An antibody Fv against a thioesterase, one mutant at a time

A phenylalanine on a target loop sits where the heavy and light chains of the starting antibody meet, touched by the CDR3 of each. The target is a thioesterase superfamily protein from Gammaproteobacteria. All structures and binding verdicts here come from computation, not experiment.

Target: MTSDDKIPAGFHLVEAAPGFDVHMGNIYIKEAGEKKVLGFRVQDYHLNKAGTCHGGVLTYLADMQLVAVQDQISSNNFHFPTKNLDIDFIAPVPRGAWLEIEADLVRETKGTLYSHAVMKVDDRIVVRTTACYHIAQ

Starting Fv: VH: EVQLVESGGGLVQPGGSLRLSCAASGFPFSLHFMSWVRQAPGKGPEWVANINLSNKRTHYVDSVKGRFTISRDNAKNSLYLQMNSLRAEDTAVYYCARIRFMYGDFDYWGQGTLVTVSS VL: DIQMTQSPSSLSASVGDRVTVTCRASEFINIYLNWYQQKPGKAPKVLIYASSYLQSGVPSRFSGSGSGTDFTLTISSLQPEDFATYYCQQDRSSDLTFGQGTKLEIK

Numbering runs sequentially along each chain. Besides that phenylalanine, F78, the target offers a hydrophobic patch (V14, A17, M64, V67) and a polar stretch from D71 to N77. Each mutant is built on and compared with the reference, the best design so far.

Q: Does light-chain R92Y push predicted affinity up or down?

A: Up. In CDR-L3, arginine only grazes the target, whereas tyrosine rests against target Q137. Heavy-chain N50 and N52 gain hydrogen bonds to target N76 and the I73 backbone, while light-chain S94 loses some of its hold on N76. The ring may help both directly and by reseating the Fv. This becomes the reference.

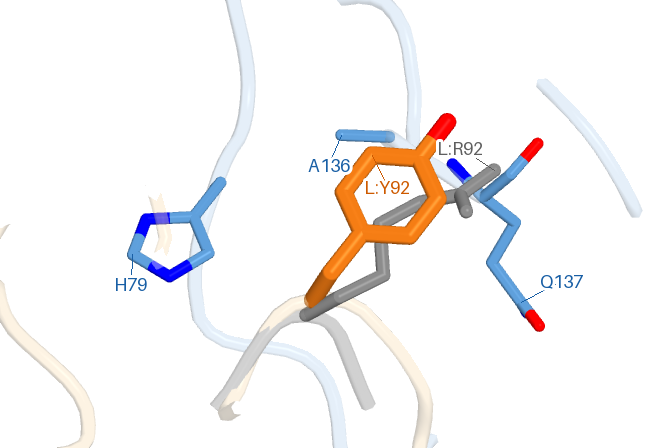
Light-chain R92Y near target H79, A136 and Q137, with the old side chain gray, the new one orange and target residues blue. Throughout, dashed lines are the polar contacts of just the one model drawn; the description keeps to bonds found in a majority of the models.

Q: Is heavy-chain R57Q/I99R/F101Y predicted to be better, worse or a tie?

A: Worse. In CDR-H2, glutamine gives up arginine's hydrogen bonds to the target backbone at D71 and Q72, touching I73 and S74 instead. The CDR-H3 mutations keep their partners but bring a charge to target F78 and a hydroxyl to V14 and V67. Polarity on these greasy surfaces may cost something, though no single mutation can be blamed.

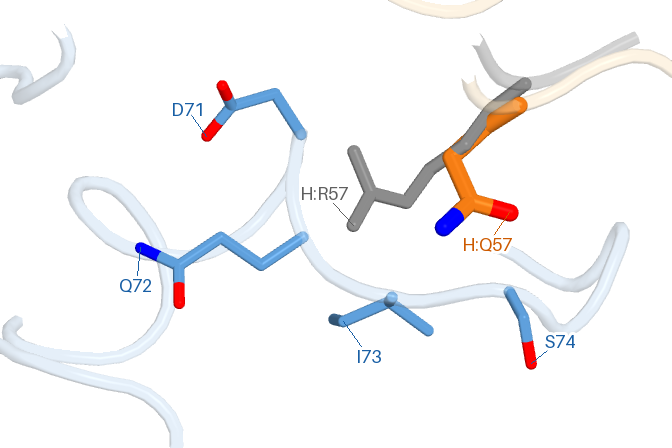
Heavy-chain R57Q with target D71, Q72, I73 and S74.

Q: Were the binder to carry light-chain Y53E, how would it fare?

A: Likely far worse than the reference. This CDR-L2 position touches target P18 before and after, but contacts fade elsewhere, including the backbone hydrogen bond from light-chain D91 to target H79. A negative charge may be poorly tolerated beside the nonpolar proline.

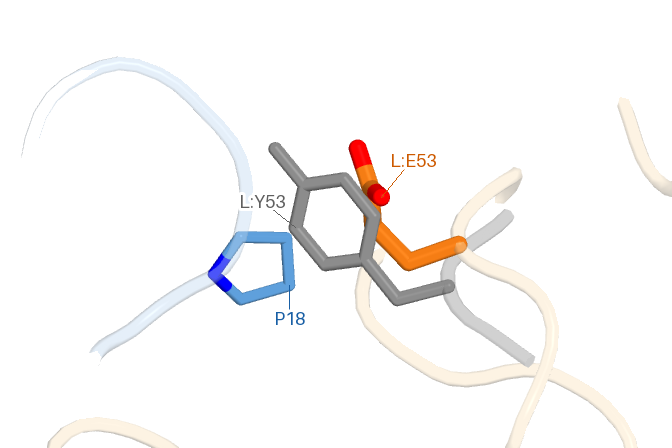
Light-chain Y53E with target P18.

Q: Would heavy-chain R57N/F101G with light-chain Y92R be a gain or a loss for binding?

A: A predicted loss. Heavy-chain N57 keeps a hydrogen bond to the target D71 backbone, but glycine at 101 abandons target V14 and V67. Light-chain 92 reverts to arginine, here bonded to the target Q137 backbone. Heavy-chain R100 gains a salt bridge to target E15 as heavy-chain K56 loses its own to E34. Removing two rings plausibly hurts, but the effects cannot be separated.

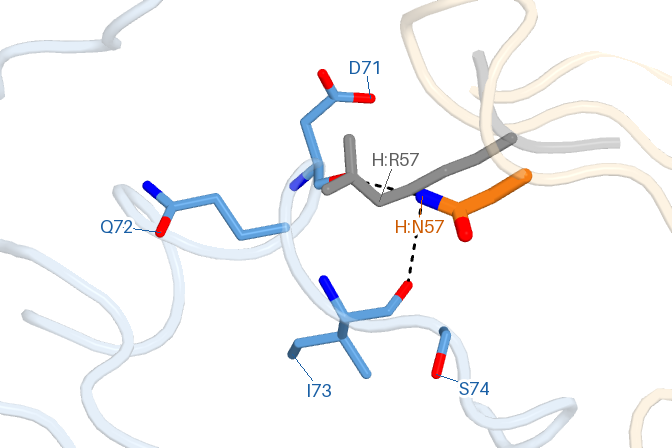
Heavy-chain R57N with target D71, Q72, I73 and S74.

Q: Which way does heavy-chain R57H move computed affinity?

A: Neither way, it seems. Histidine loses the hydrogen bonds to the target backbone but lies along Q72, I73 and S74, which may compensate. Arginine appears dispensable here, though the reference stays as it is.

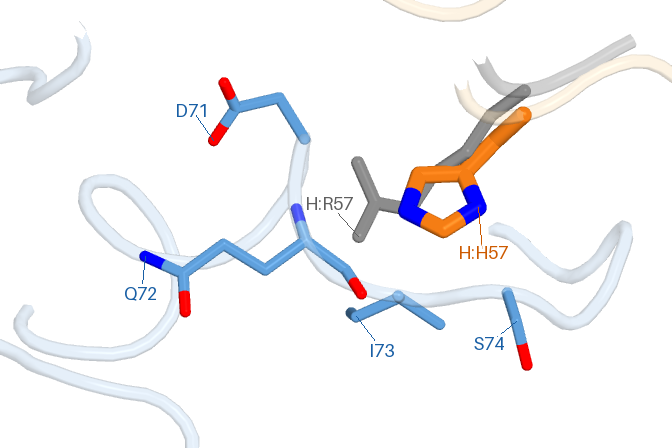
Heavy-chain R57H with target D71, Q72, I73 and S74.

Q: How would you tag heavy-chain Y103H: better, worse or tie?

A: A predicted tie. The CDR-H3 tyrosine leans on target A17 and P18, which the smaller histidine hardly reaches. Meanwhile heavy-chain R100 pairs with target E15, and heavy-chain M102 meets target L66 and Q70, perhaps offsetting the loss. The mutation is not kept.

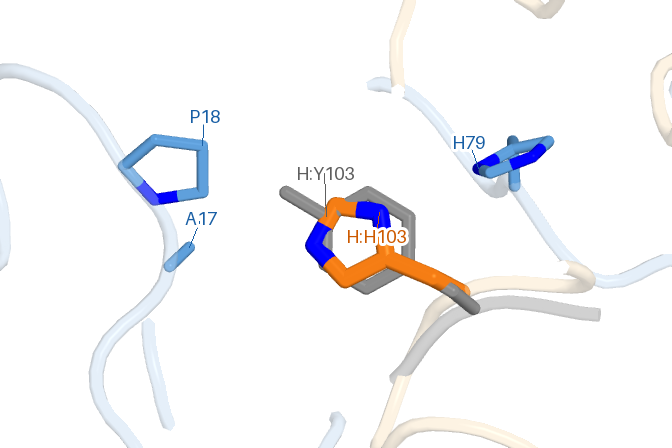
Heavy-chain Y103H with target A17, P18 and H79.

Q: With light-chain S94Y, how would the binder compare with the reference?

A: Likely far worse. Both residues at this CDR-L3 position touch target N76 and hydrogen-bond to it through their backbone, while light-chain Y92 loses target Q137. The contacts do not explain so large a drop, though the ring may be too bulky here.

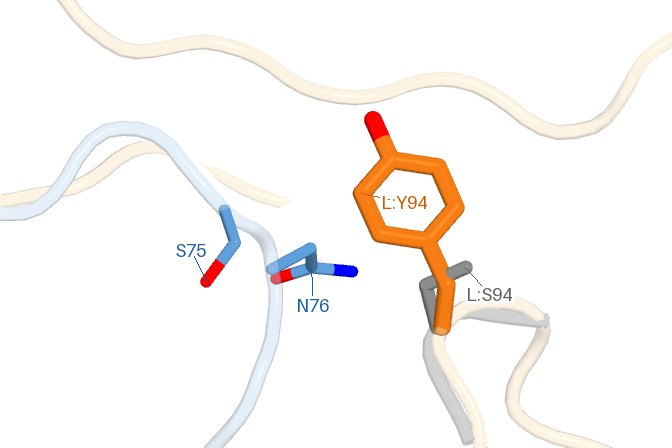
Light-chain S94Y with target S75 and N76.

Q: Is heavy-chain N52S/R57H/M102F a gain or a loss?

A: A predicted gain. In CDR-H3, methionine touches only target V67, whereas phenylalanine spans V14, A17, M64 and V67, a good chemical match for a broad nonpolar ring. In CDR-H2, serine at 52 trades a hydrogen bond to the target I73 backbone for one to D71. Neighboring S54 now bonds to D71 too, and H57 to its backbone. R57H alone ties, which points to the other mutations or to the combination. All three enter the reference.

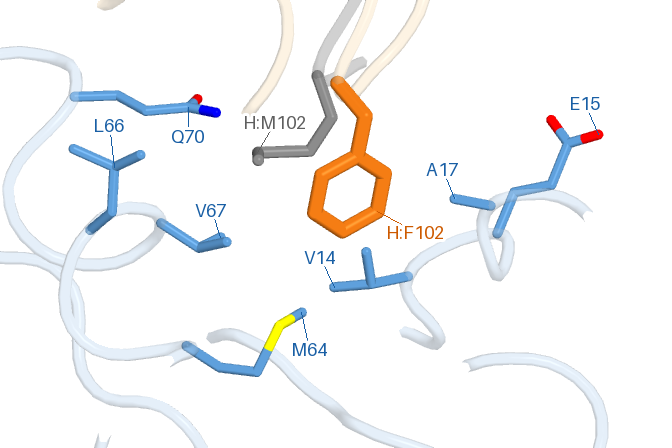
Heavy-chain M102F with target V14, E15, A17, M64, L66, V67 and Q70.

Q: Does light-chain L96F raise or lower predicted affinity?

A: Neither, apparently. The larger CDR-L3 side chain keeps leucine's contact with target F78 and adds N76. There seems to be room for a ring but no clear reward, so the reference is unchanged.

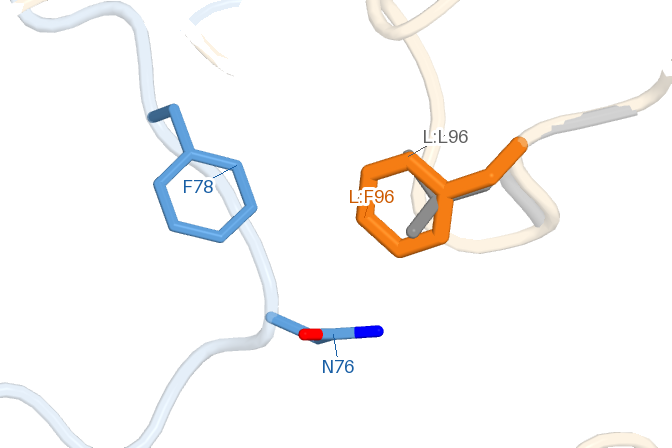
Light-chain L96F with target N76 and F78.

Q: Better, worse or tie for light-chain D91S?

A: A computed tie. This CDR-L3 aspartate hydrogen-bonds to target H79 through side chain and backbone, while serine merely brushes F78. Heavy-chain F101 and F102 slip off target V14, but heavy-chain R100 gains the salt bridge to target E15. The H79 bonds look replaceable, although aspartate stays in the reference.

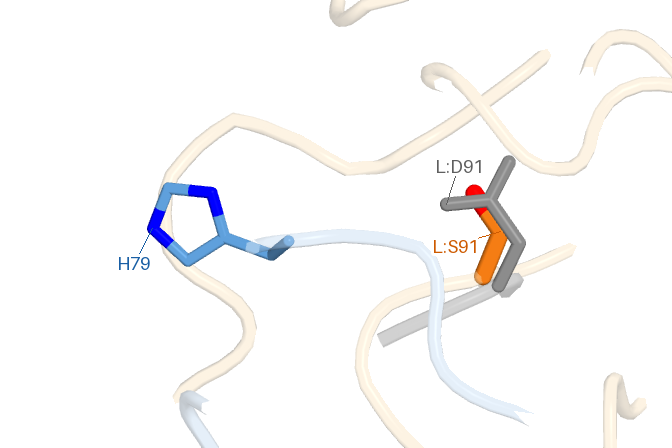
Light-chain D91S with target H79.

Q: How would a binder carrying heavy-chain L31H fare?

A: Likely worse than the reference. The CDR-H1 leucine nestles against target H12, I29 and K36, and histidine loses K36. An aliphatic side chain probably suits isoleucine and the hydrocarbon stem of lysine better than a polar ring does.

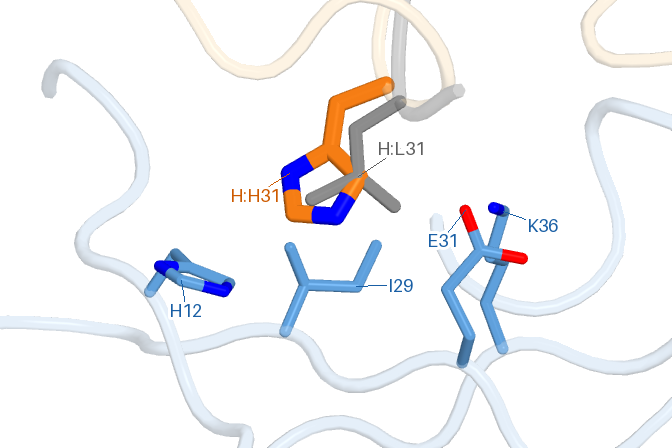
Heavy-chain L31H with target H12, I29, E31 and K36.

Q: Would binding gain or lose from heavy-chain P28E/S54H/H57Q/G104I?

A: A large predicted loss. The mutant has no reliably modelled binding position, so its contacts cannot be read. In the reference, P28 in CDR-H1 touches target H12, S54 and H57 bond to target D71, and G104 in CDR-H3 lies close to target F78 and H79. Larger side chains at 54 or 104 could crowd the interface, but the cause is unresolved.

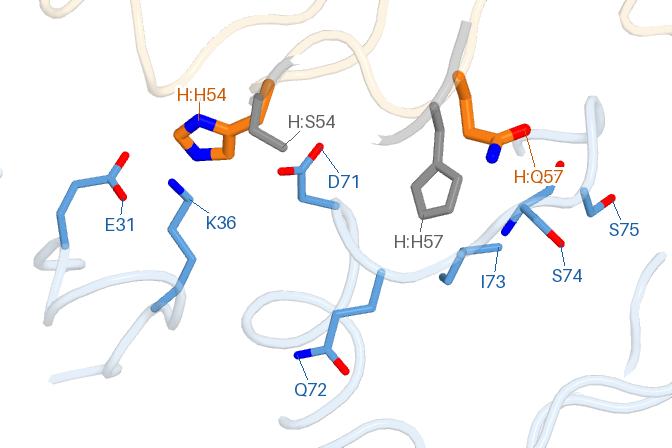
Heavy-chain H57Q and S54H with target E31, K36 and D71 through S75.

Q: Up or down for predicted affinity with light-chain Y53N?

A: Neither direction, it seems, and tyrosine stays. Asparagine still touches target P18. Since a small neutral residue serves, the drop with Y53E probably owes more to the charge than to the missing ring.

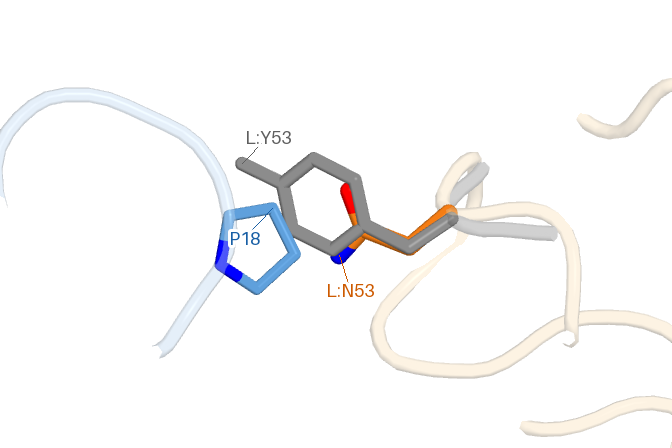
Light-chain Y53N with target P18.

Q: Which tag fits heavy-chain D105F with light-chain I29V/I31V/L96F: better, worse or tie?

A: Better, by prediction. Light-chain F96 again touches target N76 and F78, but ties on its own. Heavy-chain 105 in CDR-H3 and light-chain 29 and 31 in CDR-L1 make no lasting target contact before or after. Heavy-chain R100 now forms a salt bridge with target E15 and a hydrogen bond to the A16 backbone. Removing the nearby aspartate may free it to do so, but that salt bridge also appears in mutants that do not improve, and the credit cannot be assigned. All four mutations join the reference.

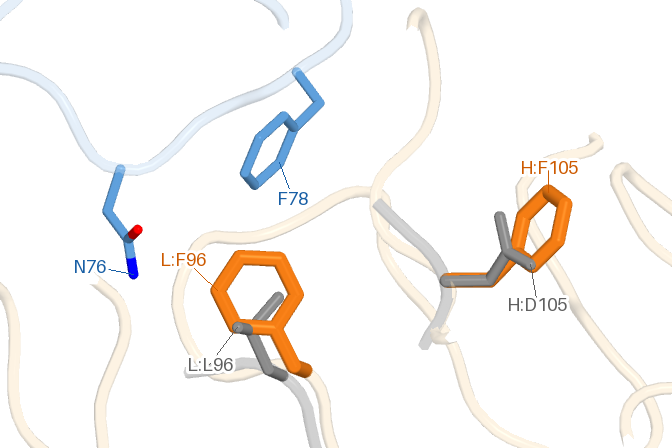
Light-chain L96F and heavy-chain D105F with target N76 and F78.

Q: If the binder carried heavy-chain F33D/F102I and light-chain Y53F, how would it do?

A: Likely far worse than the reference. In CDR-H1, aspartate loses the ring's contact with target Q70 and scarcely reaches F78. Isoleucine at heavy-chain 102 retains only V67 of the target's hydrophobic patch, and several CDR-H2 hydrogen bonds to target D71 vanish. Light-chain F53 still meets target P18. The lost heavy-chain rings are the likelier cause, though neither is tested alone.

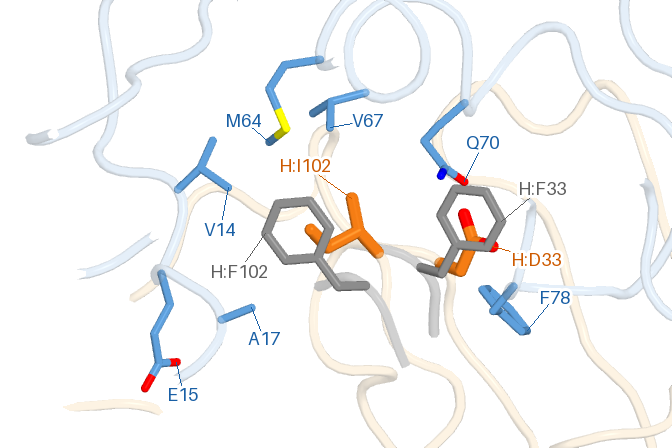
Heavy-chain F102I and F33D with target V14, E15, A17, M64, V67, Q70 and F78.

The best design overall carries heavy-chain N52S/R57H/M102F/D105F and light-chain I29V/I31V/R92Y/L96F. Its interface is confidently modelled, and it is predicted to bind far better than the starting Fv.

Final Fv: VH: EVQLVESGGGLVQPGGSLRLSCAASGFPFSLHFMSWVRQAPGKGPEWVANISLSNKHTHYVDSVKGRFTISRDNAKNSLYLQMNSLRAEDTAVYYCARIRFFYGFFDYWGQGTLVTVSS VL: DIQMTQSPSSLSASVGDRVTVTCRASEFVNVYLNWYQQKPGKAPKVLIYASSYLQSGVPSRFSGSGSGTDFTLTISSLQPEDFATYYCQQDYSSDFTFGQGTKLEIK

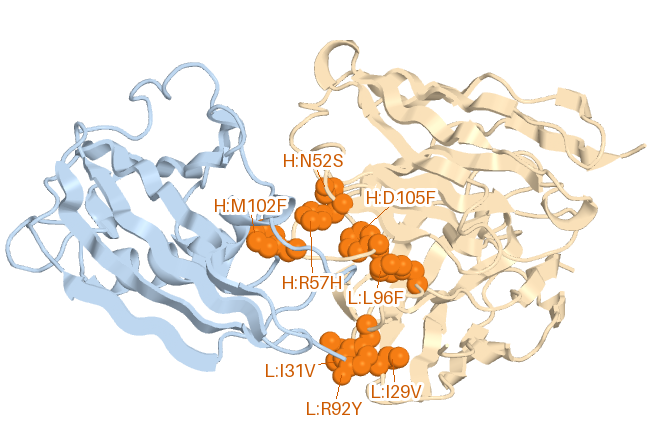
The final complex, with the target pale blue, the binder pale orange and the side chains that differ from the start as orange spheres.

The predictions favor nonpolar cover for the target's hydrophobic surfaces: phenylalanines at heavy-chain 101 and 102 over the patch around V14, and heavy-chain F33 and I99 with light-chain leucine or phenylalanine at 96 around F78. Target D71 is well served by small hydrogen-bonding serines at heavy-chain 52 and 54, and E15 by heavy-chain R100. Much of this rests on combined mutations. Single mutations more directly support tyrosine at light-chain 92 against target Q137, leucine at heavy-chain 31 against target I29 and K36, and serine at light-chain 94 beside target N76. Heavy-chain 57 and 103 and light-chain 91 allow some latitude.

The predictions argue against a negative charge at light-chain 53, a bulky ring at light-chain 94 and histidine at heavy-chain 31. More tentatively, they discourage shrinking or charging the hydrophobic heavy-chain residues, or enlarging heavy-chain 54 and 104.